# Mutational analysis of a minibinder against a Flavobacteriaceae ester cyclase

The target is an ester cyclase from Flavobacteriaceae, or possibly one domain of it.

Target sequence: MSQNNSITRELYDAFQKNELHRWDAIISKDVKTTSPASYGVIEGIELLKAWGAEFLNSLEPQVDLVDEFDGGERAFISVCLYWKHTKPFFGIPPTGREGTSIETFILTVKDGKITEFKVADQTLDLAIYLWQKGMPAEHNARPEPIVAGIVRR

Starting binder sequence: SPAARKALAREFRKIAEAVGDPELAEVGIEMLKRNPDLSDGTLLPIAQKIKHDLKDGLITPEEAKEQLRAQ

In silico complex, binder last:
């Protein structure tokens, strides 16, 4: 065993079991998070937990570990995310639609705690679904395409 | 939740300082007080969208305050 498995496995297990209070031991209070399902950067662990709770409540996710790597200050965990939209999700009425995504969480770790949490979605199924349903996930299409070689946010 | 609301109040103060408009923080905090029964799922996208739109220049501080007052 190593601390590498401890942080990534704890992150995954706490989310899977809807025990987000466990994130207090492994995530910095001031964590910065980006996700296809959010407007820009989510600041701080309490807002991250609130986003996670809405996800858990409304999309009933099931996650299977696909891969992981922990290189100390950088870590990655990839999951196969199964979801079903059964309850209002940030105000979007449920449709019962099911989907799957392969998502990778890119983590920065300092002093045993995650300080940055970035989501990369390989399949985009959930992100496109949410965008089409009026979730302001238009940041998936952001930044604007480079036309003159400058990207603006 | 009380923790999420405290964090949102902090975010309103940060963005108000960043844009140089202290009234923006007051308006955001009053929105939270005026709506004690709104869930985190309702509050979070409202607050995050306003923060995002301000940072990207899509709305002015005055427009942000108008949106917050309408909540």
């Amino acid at each position: 065993m190593s601390q590498n498995n401890s942080i990534t496995r704890e992150l995954y297990d706490a989310f899977q079991k809807n025990e987000l209070h466990r994130w207090d031991a492994i995530i910095s209070k001031d964590v910065k998070t980006t996700s296809p399902a959010s407007y820009g950067v989510i600041e701080g662990i309490e807002l991250l937990k609130a986003w996670g709770a809405e996800f858990l409540n409304s999309l009933e996710p099931q996650v299977d570990l696909v891969d992981e790597f922990d290189g100390g200050e950088r870590a990655f965990i990839s999951v196969c995310l199964y979801w079903k939209h059964t309850k209002p999700f940030f105000g979007i009425p449920p449709t019962g639609r099911e989907g799957t995504s392969i998502e990778t969480f890119i983590l920065t770790v300092k002093d045993g705690k995650i300080t940055e949490f970035k989501v990369a979605d390989q399949t985009l199924d959930l992100a496109i679904y949410l965008w089409q349903k009026g979730m302001p996930a238009e940041h998936n299409a952001r930044p604007e395409p480079i036309v003159a070689g400058i990207v603006r946010r | 939740s009380p923790a999420a609301r405290k964090a949102l109040a902090r975010e309103f103060r940060k963005i108000a300082e960043a844009v140089g408009d202290p009234e923006l923080a007051e308006v955001g905090i009053e929105m939270l007080k005026r709506n004690p029964d709104l869930s985190d799922g309702t509050l979070l996208p409202i607050a995050q969208k306003i923060k995002h739109d301000l940072k990207d220049g899509l709305i002015t501080p005055e427009e942000a305050k108008e949106q917050l007052r309408a909540q």

All structures and binding effects described here are computed predictions, not experimental measurements.

(1) With Leu8Met, Glu11Lys and Asp40Asn, predicted affinity falls far below that of the starting design, which remains the incumbent. Originally, binder Leu8 and Glu11 in helix 1 rest against target Leu47 and Glu43, respectively, and binder Asp40 in helix 3 meets target Ala50. The mutant cannot be placed reliably on the target, so the responsible mutation is unknown.

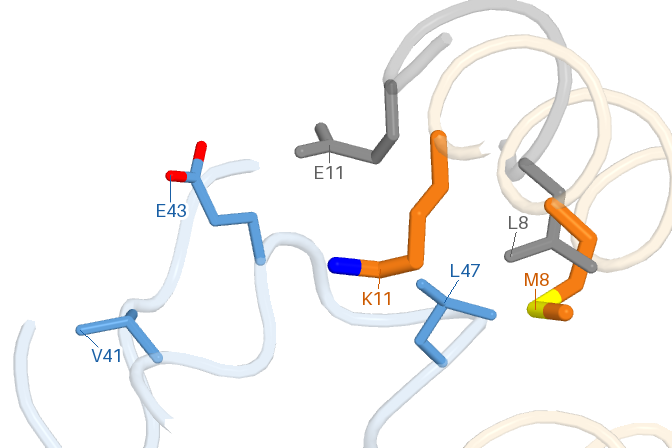
Leu8Met and Glu11Lys near target Val41, Glu43 and Leu47, with old side chains gray, new ones orange and target residues blue. Each close-up shows one of several predicted models, with close polar atoms joined by dashes; the description keeps to bonds found in a majority of the models.

(2) Pro45Met, Lys51Arg and His52Tyr, all in helix 3, greatly improve predicted binding, and this mutant becomes the incumbent. Where proline touches only target Phe90, methionine also reaches Tyr39 and Met135, plausibly burying more hydrophobic surface. Binder position 51 trades a hydrogen bond to the target's Val41 backbone for a salt bridge with its Glu43. Binder Tyr52 keeps the contact with target Tyr39, adds Gly40 and bonds to the Val41 backbone. Binder Ser39 and Thr42 also join the interface as Glu11 and Asp40 lose contacts. No single mutation can be credited.

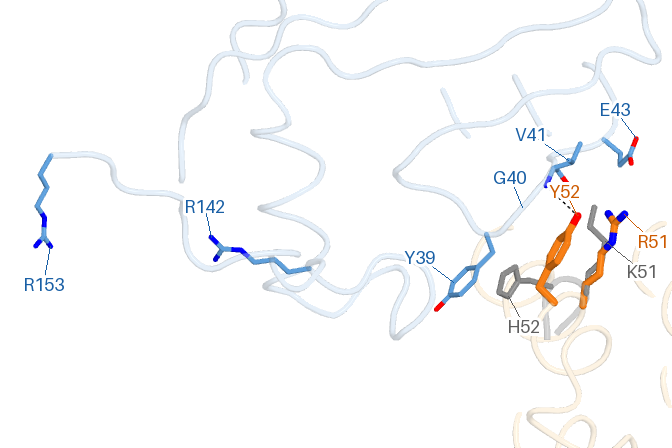
His52Tyr and Lys51Arg with target Tyr39, Gly40, Val41 and Glu43.

(3) Pro2Lys with Asp56Asn increases predicted affinity, and both are carried forward. Neither position, in the N-terminal loop and helix 3 respectively, touches the target consistently before or after. Binder Arg51 exchanges its salt bridge for hydrogen bonds to the backbone of target Tyr39 and Val41, while binder Tyr52 releases target Gly40 and Val41. These shifts do not clearly explain the gain.

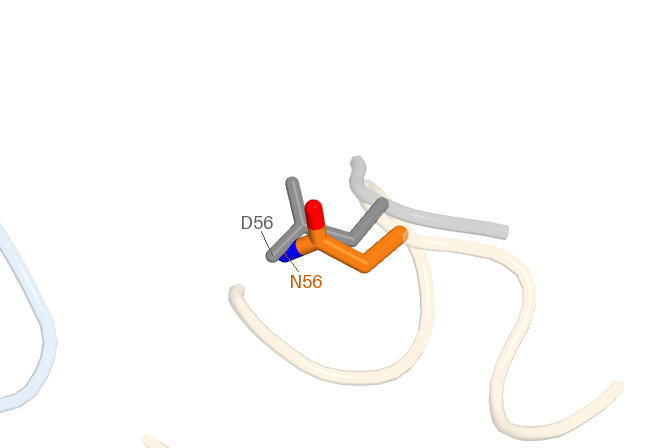
Asp56Asn, with no target residue near enough to draw.

(4) The combination of Asp40Phe, Gln48Lys and Arg51Lys is predicted to be very harmful. In the incumbent, Asp40 only grazes target Ala50, whereas binder Gln48 and Arg51 both hydrogen-bond to the backbone of target Tyr39 and Val41. No dependable complex emerges for the mutant. Losing the glutamine amide, which can both donate and accept hydrogen bonds, may matter, as may the bulk at position 40.

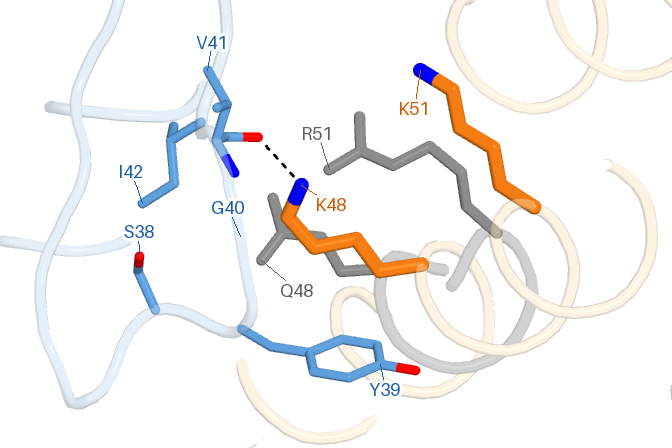
Gln48Lys and Arg51Lys beside the target loop from Ser38 to Ile42.

(5) Thr42Ser, Arg51Lys and Tyr52Gln leave predicted binding essentially unchanged and are not retained. Serine in helix 3 preserves threonine's hydrogen bonds to target Glu54 and the Gly91 backbone, along with its Phe90 contact. Lysine keeps the backbone bond to target Val41 but not Tyr39, and glutamine still meets target Tyr39 but not His139. New contacts from binder Glu11 and Gln48 may offset these losses.

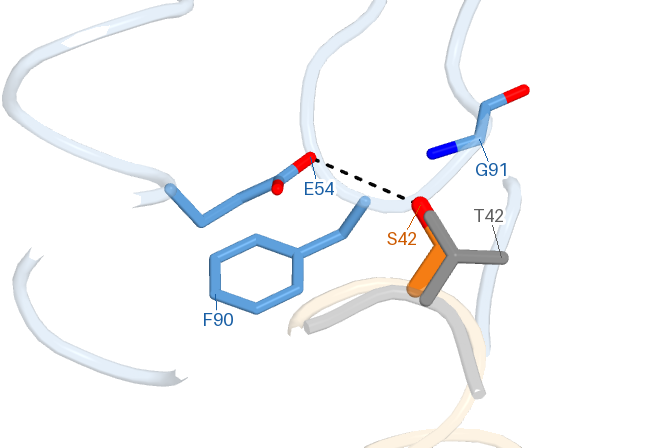
Thr42Ser with target Glu54, Phe90 and Gly91.

(6) Tyr52His alone is predicted to be harmless, but brings no gain and is not adopted. Histidine lies against target Tyr39 as tyrosine does, while losing target His139. That contact appears dispensable, and the incumbent's advantage does not seem to require tyrosine here.

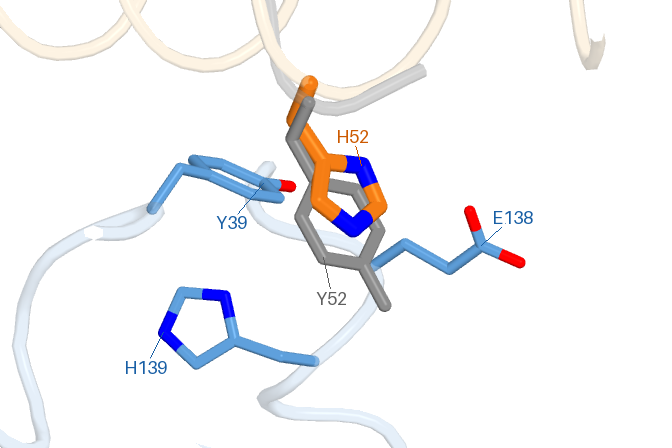
Tyr52His with target Tyr39, Glu138 and His139.

(7) Met45Phe reduces predicted binding. The incumbent's methionine lies against target Ser38, Phe90 and Met135. Phenylalanine keeps only Met135 of these and shifts toward target Tyr39 and Pro136. A flexible side chain probably fits beside Phe90 better than a rigid ring, so hydrophobicity alone seems insufficient.

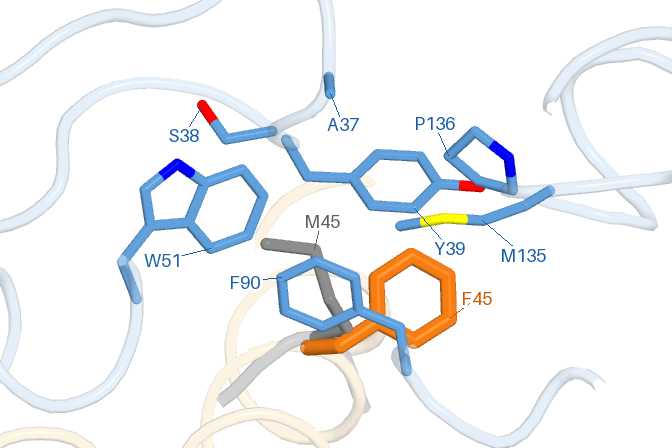
Met45Phe among target Ser38, Tyr39, Phe90, Met135 and Pro136.

(8) With Ala3Gln, predicted affinity holds about level, and the incumbent stays. Either side chain contacts target Glu46 from helix 1, suggesting room for a longer polar residue. Binder Tyr52 gains a contact with target Glu138 without evident benefit.

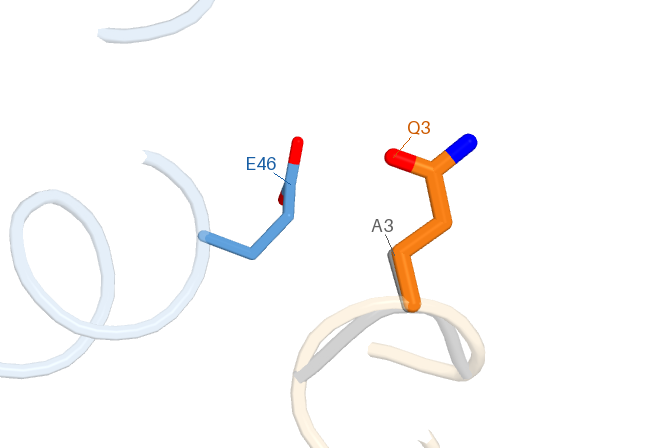
Ala3Gln beside target Glu46.

(9) Thr42Ser paired with Tyr52Arg is expected to hurt. Serine again preserves threonine's contacts. The new arginine keeps target Tyr39 but loses His139, and binder Arg51 loses its bond to the target's Tyr39 backbone. Mutant 5 tolerates the serine, making arginine the likelier cause, perhaps through positive charge next to binder Lys49 and Arg51. The lost contacts are a poor explanation, since mutant 5 loses them too.

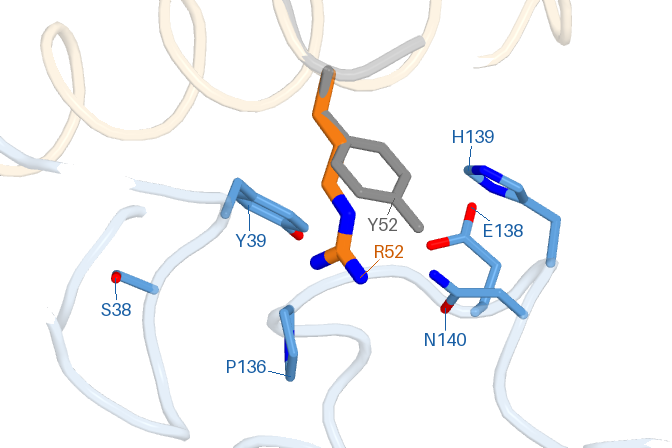
Tyr52Arg with target Tyr39, Pro136, Glu138 and His139.

(10) Arg10Glu and Glu17Lys together have no appreciable effect on predicted binding and are set aside. Neither helix 1 position makes lasting contact with the target in either form, which probably explains why charge reversal is tolerated.

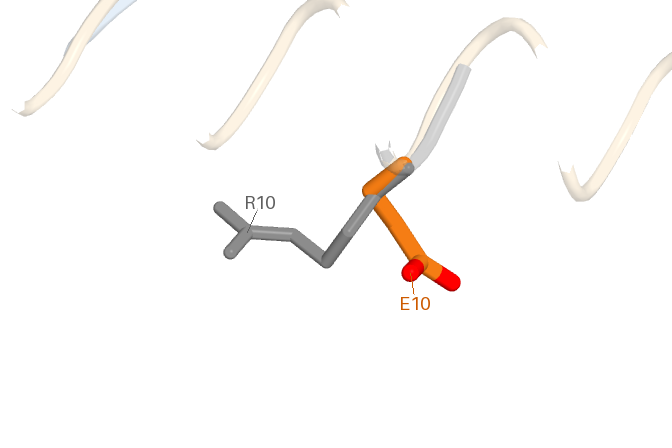
Arg10Glu, with no target residue within drawing range.

(11) With Asp40Trp and Arg51Leu, predicted affinity decreases sharply. The mutant's position on the target is uncertain. Tryptophan may be too large where aspartate just brushes target Ala50, and a leucine side chain cannot reproduce arginine's hydrogen bonds to the target's Tyr39 and Val41 backbone. Either change could be responsible.

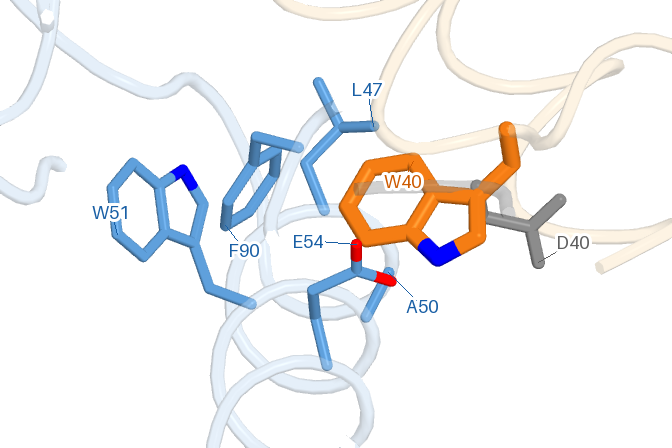
Asp40Trp with target Leu47, Ala50, Trp51, Glu54 and Phe90.

(12) Ala7Ile plus Met45Tyr strongly reduces predicted binding. Isoleucine in helix 1 retains alanine's contact with target Leu47 and adds Glu46. Tyrosine gives up target Ser38 and Phe90 for Tyr39 while keeping Met135, and binder Arg51 loses its bond to the target's Tyr39 backbone. The resemblance to mutant 7 suggests another poorly fitting ring, although crowding by isoleucine may contribute.

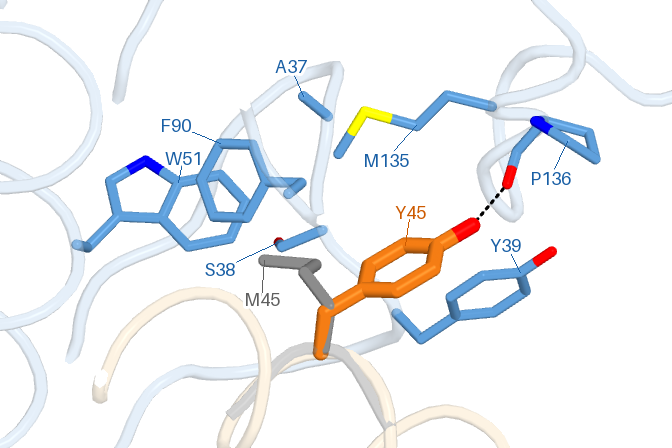
Met45Tyr among target Ser38, Tyr39, Trp51, Phe90 and Met135.

(13) Ala4Val, Lys49Gln and Arg51Leu are together expected to hurt considerably. Valine in helix 1, like alanine, only skims target Glu46, Leu47 and Ala50, and glutamine keeps lysine's contact with target Tyr39. Leucine loses arginine's backbone hydrogen bonds and finds no stable partner. Binder Ser39, Thr42 and Leu44 also lose contact with target Glu54, Phe90 and Ile42, respectively, suggesting a wider loosening.

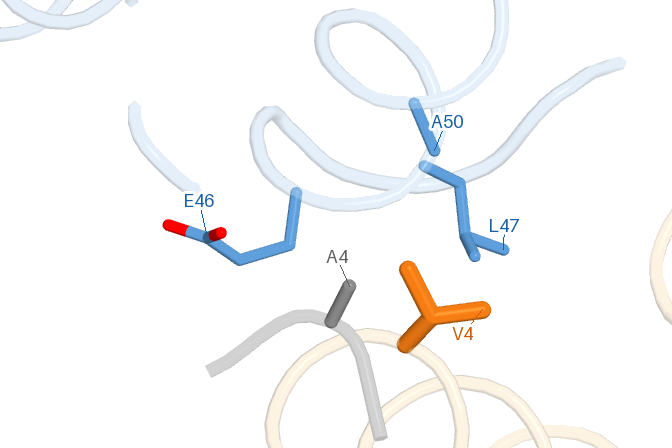
Ala4Val with target Glu46, Leu47 and Ala50.

(14) For Ala7Ser with Gly41Asp, predicted affinity falls steeply. In the incumbent, Ala7 sits against target Leu47, and binder Gly41 in helix 3 lies just within reach of target Ala50, Glu54 and Phe90. The mutant has no well-defined binding mode. Aspartate could crowd this approach or repel Glu54, while serine offers leucine a more polar partner.

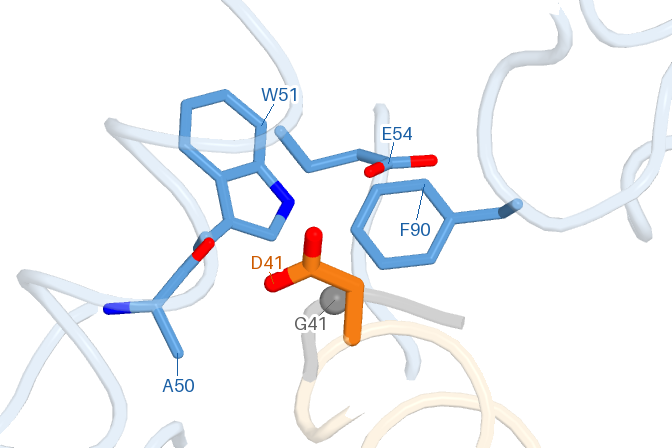
Gly41Asp with target Ala50, Trp51, Glu54 and Phe90.

(15) Lys49Pro is predicted to be helpful and yields the new incumbent. Proline keeps the contact with target Tyr39 and adds target Lys133. Binder Met45 moves from target Ser38 and Met135 to Trp51, binder Gln48 switches a backbone bond from target Tyr39 to Ser38, and binder Glu11 regains target Glu43. Proline often disrupts helices, but here compact packing and removal of a positive charge near Lys133 may outweigh that cost.

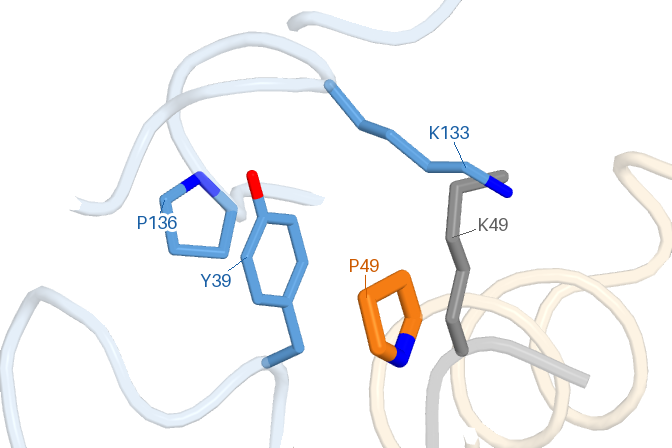
Lys49Pro with target Tyr39, Lys133 and Pro136.

(16) After Ala3Gln and Asp40Ser, predicted binding is effectively unchanged, so neither is kept. Glutamine maintains the contact with target Glu46, and serine, like aspartate, scarcely reaches target Ala50. The negative charge at binder position 40 therefore seems unnecessary.

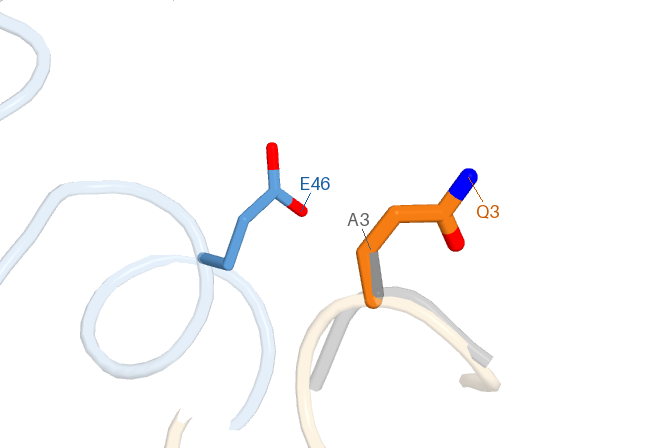
Ala3Gln next to target Glu46.

(17) Ala7Arg combined with Pro49Asp is predicted to be highly harmful. The replaced alanine contacts target Leu47, and the proline target Tyr39 and Lys133, but the mutant cannot be positioned with confidence. Both mutations put charge where nonpolar side chains sat, and arginine may also be too long for its site.

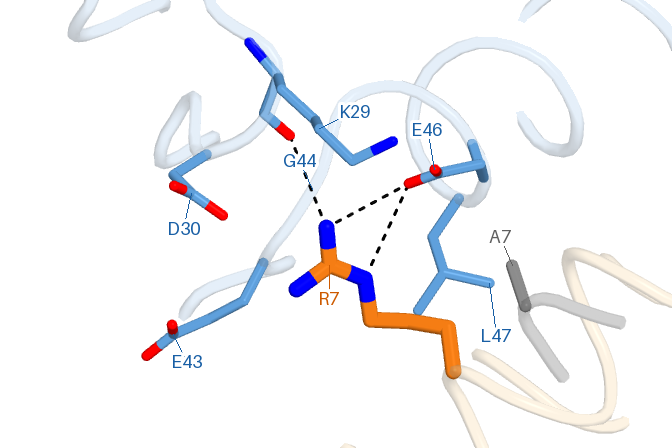
Ala7Arg with target Glu43, Gly44, Glu46 and Leu47.

(18) Ala4Phe alone causes a large decrease in predicted affinity. The ring engages target Leu47 and Ala50, which alanine only grazes, but binder Ala7 loses its own contact with Leu47. The added bulk probably wedges helix 1 away from the target helix.

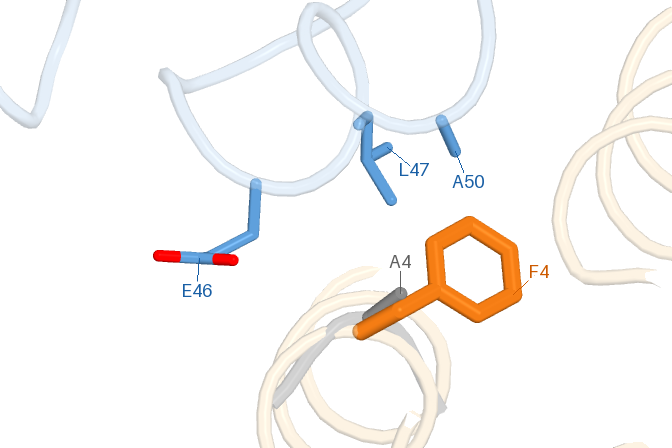
Ala4Phe with target Glu46, Leu47 and Ala50.

(19) With Ala4Tyr and Gln67Met, predicted binding is greatly reduced, and no reliable arrangement of the complex is found. Tyrosine likely repeats the crowding inferred for mutant 18 near target Leu47 and Ala50. Methionine also cannot replace the hydrogen bond between binder Gln67, in helix 4, and target Lys133, so both may contribute.

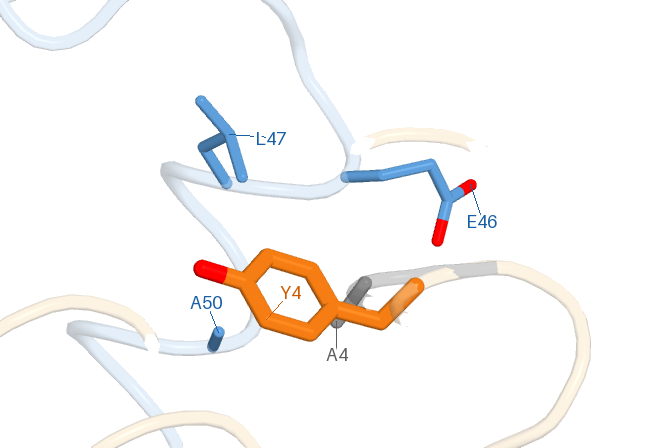
Ala4Tyr with target Glu46, Leu47 and Ala50.

The best design is mutant 15, which carries Pro2Lys, Pro45Met, Lys49Pro, Lys51Arg, His52Tyr and Asp56Asn. Its predicted binding is greatly improved over the start, and its interface is modelled with confidence.

Final binder sequence: SKAARKALAREFRKIAEAVGDPELAEVGIEMLKRNPDLSDGTLLMIAQPIRYDLKNGLITPEEAKEQLRAQ

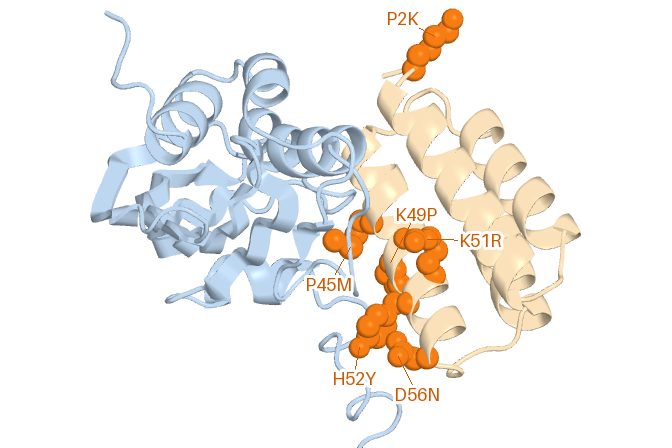
The final complex, with the target pale blue, the binder pale orange and side chains that differ from the start as orange spheres.

The predictions favor an interface centered on binder helix 3. Its Leu44 covers target Ile42, Leu47 and Trp51, and its flexible Met45 fits among target Tyr39, Trp51, Phe90 and Leu130. Polar side chains surround this hydrophobic core: binder Gln48 bonds to the target's Ser38 and Val41 backbone, and binder Ser39, Thr42 and Gln67 to target Glu54, Gly91 and Lys133, respectively. Serine also serves at position 42, and proline is preferred at 49. Position 52, against target Tyr39, accepts tyrosine, histidine or glutamine. Position 51 accepts arginine or lysine, although it is not among the final model's steady contacts. On helix 1, the predictions favor small alanines at positions 4 and 7, with Leu8 alongside, facing target Leu47.

The clearest things to avoid are aromatic rings at binder positions 4 and 45. Evidence from combined mutations alone also argues against replacing Ala7, Gly41 or Gln48, and against large rings at 40, leucine at 51 and arginine at 52.